# Minibinder variants against a transposase IS200-like domain-containing protein

Target, a transposase IS200-like domain-containing protein from Bacilli: MHEFERNRHSFYSLYYHLVVVTKYRKKCISKEMHHRLKEIAEDIFSRFKCKLIEMNGEEDHIHLLFKAPPQVQLSKLINNFKTVSSRYIRKEFQNELSKYYWKPYFWSNSYMIFSTGGTPLEVIKKYIEEQDKHSLTPPS

Starting minibinder: EEVMSEEEIDELIDFILGQPDGVAEIKFPLSGDLYSPTIFVFGPEESEEDNRSILRIFLKIYLKVVKKLREILSQ

Every structure and every effect on binding reported here came from computation rather than experiment.

## 1. Ile39Ala and Glu45Gln

All told, the binder carrying Ile39Ala and Glu45Gln was predicted to bind about as well as the starting design, which remained the incumbent. In the binder's second strand, Ala39 kept the backbone hydrogen bond to target Ile113. In the following loop, Gln45 lost a salt bridge to target Lys23 and a hydrogen bond to target Asn109, suggesting that neither was essential.

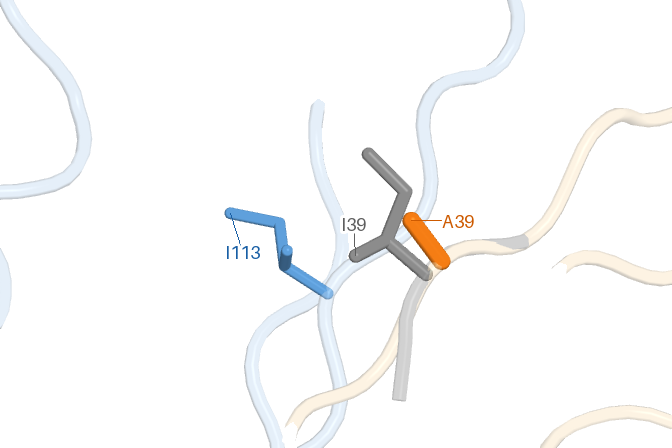
Ile39Ala beside target Ile113, with the old side chain gray, the new one orange and the target blue. Only one of the repeated predictions is pictured each time, with dashes for its possible hydrogen bonds; the text counts only contacts that most of the models share.

## 2. Phe40Glu and Glu46Gly

Phe40Glu with Glu46Gly greatly weakened predicted binding. The binder lost Phe40's packing against target Met112 and Glu46's hydrogen bond to target Ser108. It also shifted, so that Glu40 replaced Ile39 as the backbone partner of target Ile113 and binder Val41 no longer paired with target Tyr111. This step could not apportion the loss between the mutations.

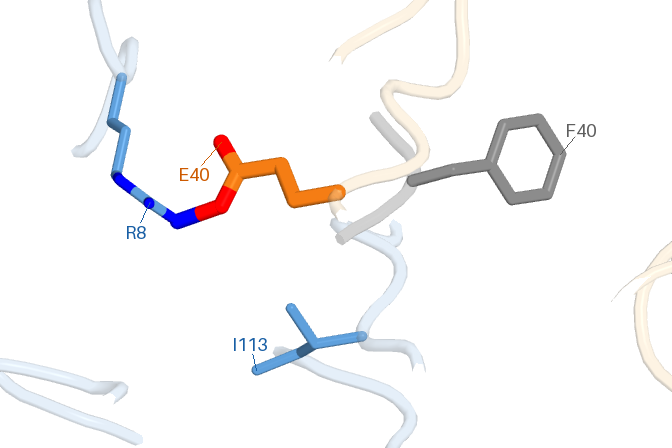
Phe40Glu with target Arg8 and Ile113, the old binder superimposed on the new pose.

## 3. Ile54Glu

Predicted affinity after Ile54Glu stood below that of the incumbent. Ile54, in the binder's second helix, had rested against target Val21, Arg25 and Ser110. Glutamate exchanged that packing for a hydrogen bond to target Ser108, and neighboring helix contacts rearranged. A charge was probably costly in this partly nonpolar site.

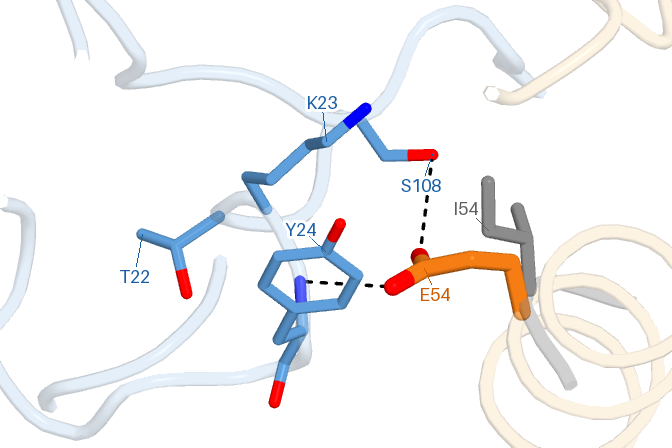
Ile54Glu with target Thr22, Lys23, Tyr24 and Ser108, the old binder superimposed on the new pose.

## 4. Ile39Asn

Versus the incumbent, the Ile39Asn variant was predicted to be the weaker binder. Asn39 lost the backbone hydrogen bond to target Ile113 and only grazed that residue. Asparagine generally suits β-strands poorly, which may have loosened the pairing.

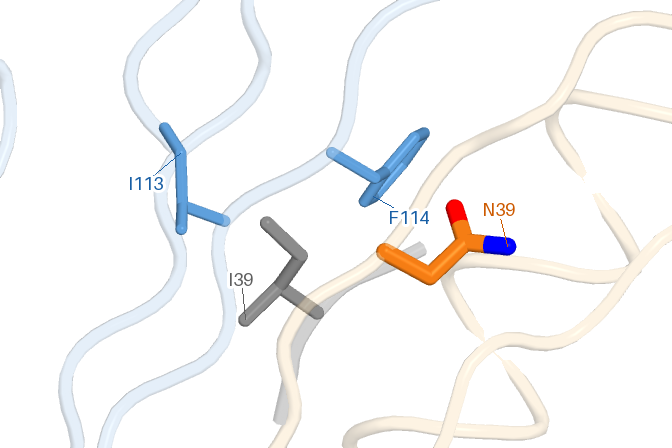
Ile39Asn near target Ile113 and Phe114.

## 5. Ile57Leu and Tyr62Val

Overall, the variant with Ile57Leu and Tyr62Val was computed to bind more strongly, and it became the incumbent. Both helix positions kept their partners: target Arg25 and His61 for Leu57, and target Met112 and Phe114 for Val62. Binder Ile61 additionally reached target Met112. The helix may have fitted more closely, although neither mutation was tested alone.

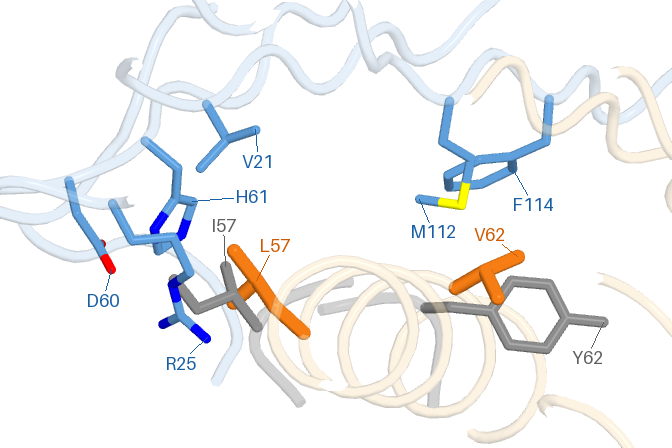
Ile57Leu and Tyr62Val among target Val21, Arg25, Asp60, His61, Met112 and Phe114.

## 6. Ser36Lys

Ser36Lys had little effect on modelled binding and was not retained. This strand residue still hydrogen-bonded to the backbone of target Ser115 and now also lay against target Phe114. Binder Pro37, however, lost its backbone pairing with target Ser115, possibly offsetting the added packing.

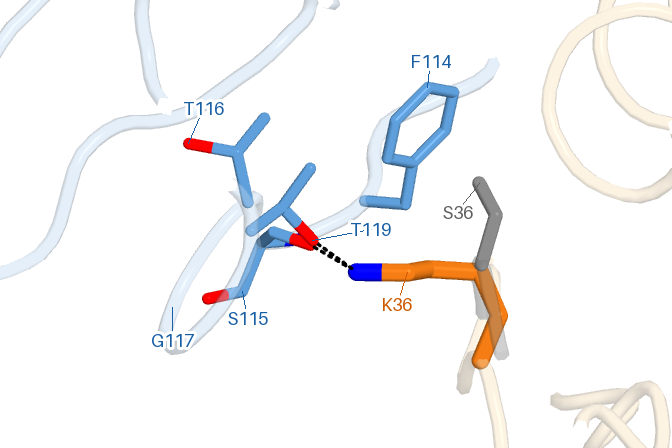
Ser36Lys near target Phe114, Ser115, Thr116, Gly117 and Thr119.

## 7. Ser36Val

Computed affinity after Ser36Val stood above that of the incumbent, and the mutation was carried forward. Valine gave up the hydrogen bond to target Ser115 and packed against target Phe114. Lysine had reached the same ring without benefit, so the gain plausibly reflected valine's compact, nonpolar shape and its preference for strands.

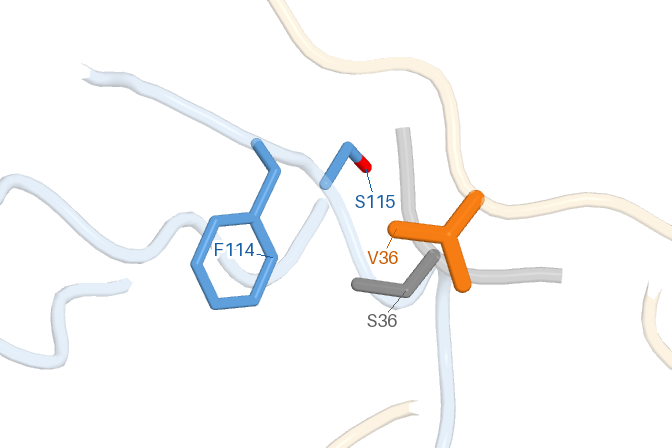
Ser36Val beside target Phe114 and Ser115.

## 8. Thr38Ala

Against the incumbent, the Thr38Ala variant was expected to be an equally good binder, and it was not kept. Threonine had touched both Met112 and Phe114 of the target, whereas alanine reached only the latter. The methionine contact from this strand position apparently mattered little.

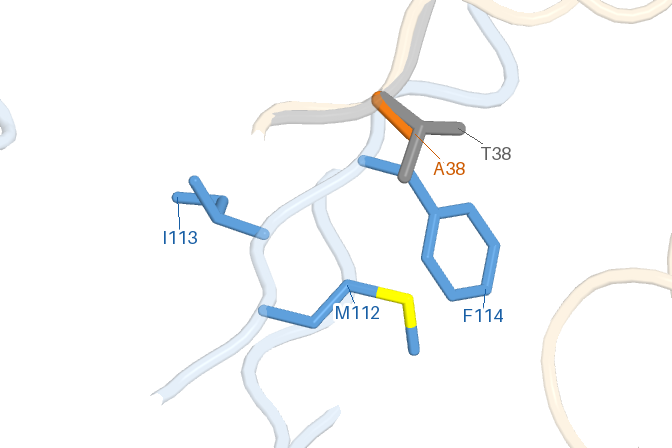
Thr38Ala with target Met112, Ile113 and Phe114.

## 9. Phe42Asn

All told, the Phe42Asn variant was predicted to bind no differently, and the incumbent stayed. Either residue at this loop position merely brushed target Ser110, so the ring probably contributed little to the interface. New contacts from the binder's helix to target Ile124 and Tyr127 brought no evident benefit.

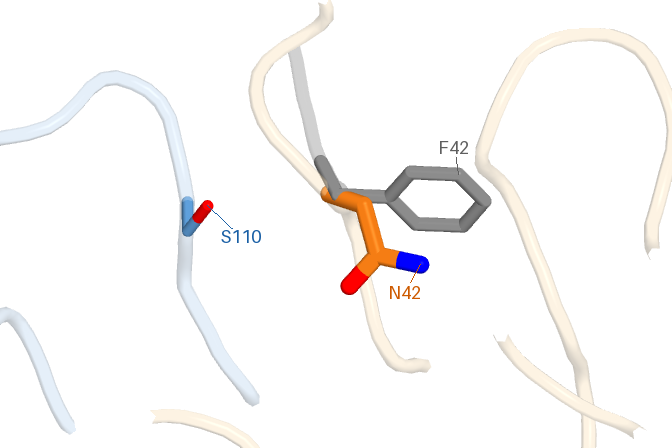
Phe42Asn near target Ser110.

## 10. Pro37Phe and Thr38Tyr

Pro37Phe with Thr38Tyr sharply weakened computed binding. Phe37 kept the backbone bond to target Ser115 but lost proline's packing there, while Tyr38 still met target Met112 and Phe114. Despite gains elsewhere, binder Val62 parted from target Phe114 and binder Leu69 from target Thr116. Added bulk on the strand may have displaced the helix, but neither mutation was isolated.

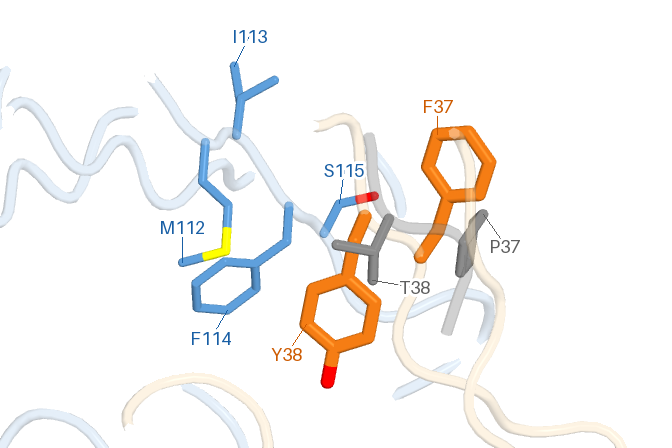
Pro37Phe and Thr38Tyr along target Met112, Ile113, Phe114 and Ser115.

## 11. Phe40Glu

Predicted affinity after Phe40Glu alone fell far below that of the incumbent. Glutamate made only glancing contact with target Met112, where the ring had packed. The binder shifted, losing Pro37's backbone bond to target Ser115 and Thr38's contacts with target Met112 and Phe114. Phe40 thus appeared to be a hydrophobic anchor, and its replacement could have accounted for step 2.

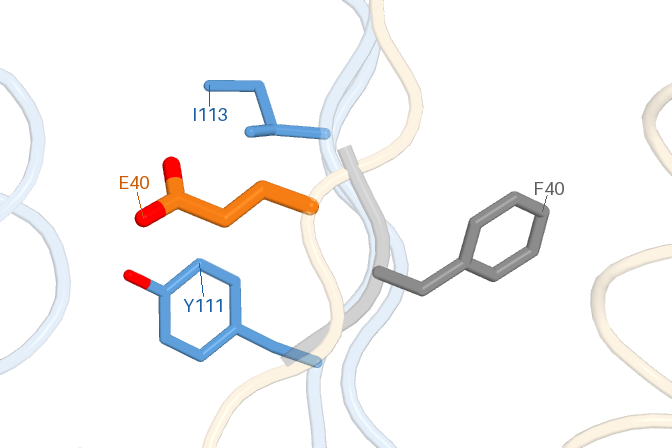
Phe40Glu with target Tyr111 and Ile113, the old binder superimposed on the new pose.

## 12. Ile54Ala

Versus the incumbent, the Ile54Ala variant was modelled as a comparable binder and was not adopted. Alanine scarcely reached isoleucine's target partners, Val21, Arg25 and Ser110, while binder Glu46 and Asn51 gained hydrogen bonds to target Asn109 and Ser110, respectively. This suggested that the penalty in step 3 came more from introducing glutamate than from removing isoleucine.

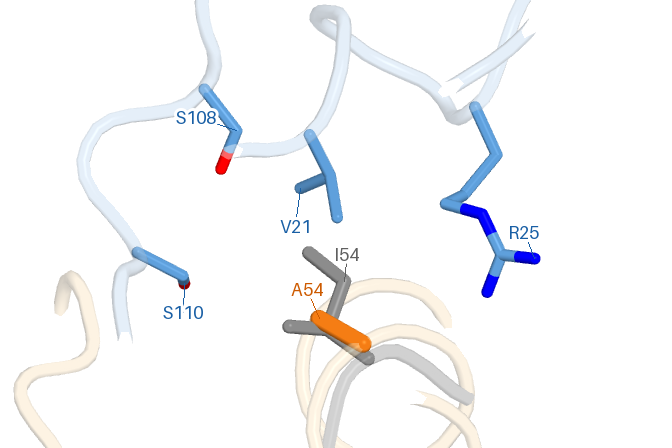
Ile54Ala with target Val21, Arg25, Ser108 and Ser110.

## 13. Ile39Thr

On balance, the Ile39Thr variant was predicted to bind much like the incumbent, which was retained. The backbone hydrogen bond to target Ile113 persisted. Threonine is polar like asparagine but β-branched like isoleucine, so strand geometry seemed more important here than hydrophobicity.

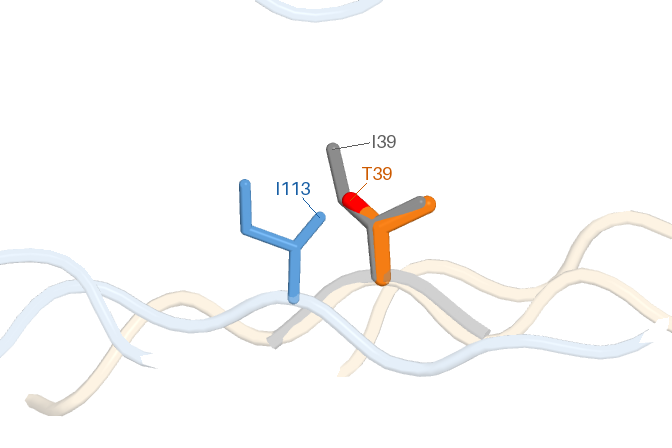
Ile39Thr beside target Ile113.

## 14. Pro37Glu

Pro37Glu left predicted binding essentially unchanged and was not carried forward. Glutamate lost proline's packing against target Ser115 but preserved the backbone bond, probably the more important interaction. Contacts gained elsewhere, including a salt bridge from binder Lys68 to target Glu130, gave no net advantage.

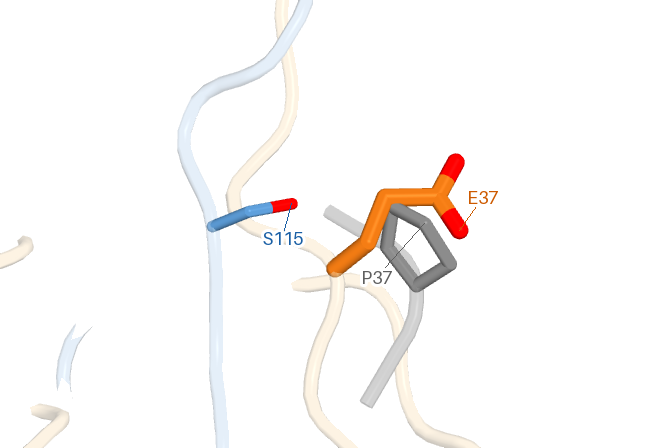
Pro37Glu beside target Ser115.

## 15. Ile72Arg

Modelled affinity after Ile72Arg stood level with that of the incumbent, which stayed in place. Near the end of the binder's second helix, arginine lost isoleucine's contact with target Val123 and brought a positive charge close to target Lys126. Both changes looked unfavorable, so the contacts did not explain the tolerance.

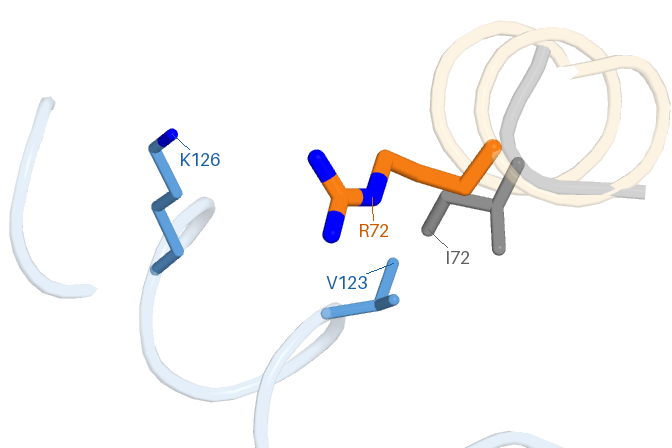
Ile72Arg near target Val123 and Lys126.

## 16. Thr38Val

Compared with the incumbent, the Thr38Val variant was expected to be the weaker binder. Valine still contacted target Met112 and Phe114, but binder Pro37 lost both its backbone bond and its packing with target Ser115. Because alanine had been tolerated, the missing hydroxyl was an unlikely cause; the methyl group replacing it may have disturbed the strand.

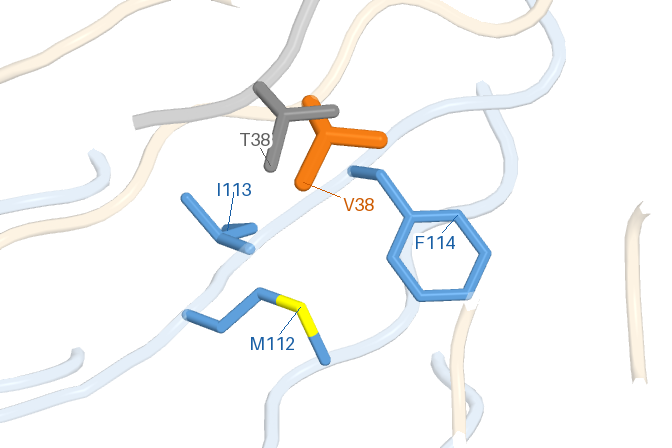
Thr38Val with target Met112, Ile113 and Phe114.

## 17. Ile39Thr and Asp50Glu

All told, the variant with Ile39Thr and Asp50Glu was computed to bind no differently, and the incumbent stood. Thr39 again paired with target Ile113. In the helix, the longer Glu50 packed against target Tyr24 and hydrogen-bonded to its backbone, where aspartate had made little contact. Nearby hydrogen bonds to target Asn109 and Ser110 also changed, without evident benefit.

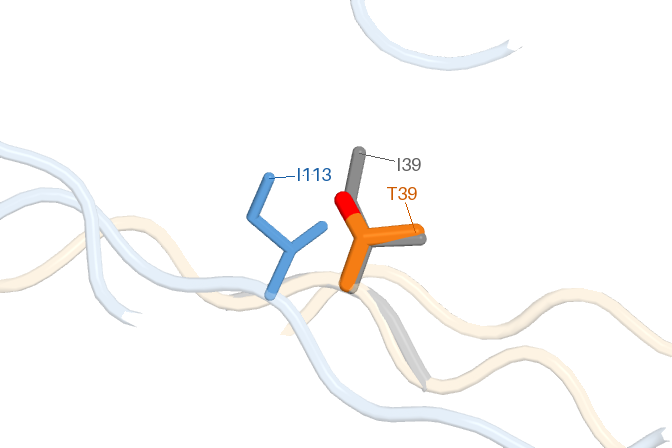
Ile39Thr next to target Ile113.

## The best design and what the predictions favored

The best design, from step 7, carried Ser36Val, Ile57Leu and Tyr62Val, and was predicted to bind far better than the start, with a confidently modelled interface.

Final sequence: EEVMSEEEIDELIDFILGQPDGVAEIKFPLSGDLYVPTIFVFGPEESEEDNRSILRLFLKIVLKVVKKLREILSQ

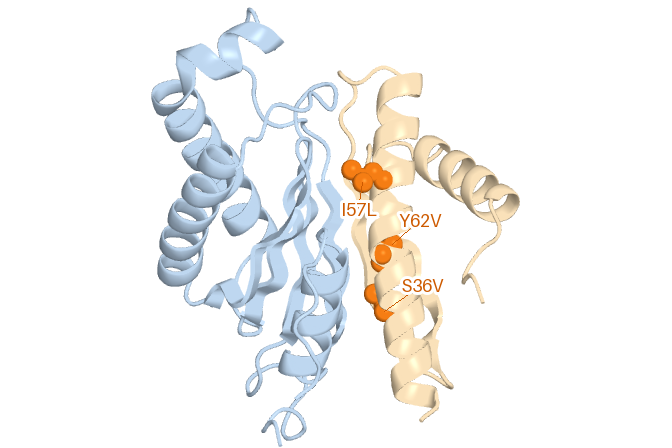
The final complex, with the target pale blue, the binder pale orange and the side chains that differ from the start as orange spheres.

The predictions favored a binder strand whose backbone paired through positions 37, 39 and 41 with target Ser115, Ile113 and Tyr111, respectively. Along it, they preferred a compact nonpolar valine at 36 against target Phe114, threonine or alanine at 38, and phenylalanine at 40 against target Met112. Position 39 accepted side chains that preserved the pairing.

They also favored a nonpolar helix face, with Leu57 and Val62 preferred as a pair. Binder Phe58 and Ile61 covered target Val19 and Met112, although neither was varied. Binder positions 42 and 72 tolerated the replacements tried, and extra polar contacts around target Tyr24 and Asn109 offered no clear gain.

The changes to avoid, according to the predictions, were glutamate at binder position 40 or 54, asparagine at 39, valine at 38, and aromatic residues at 37 and 38 together.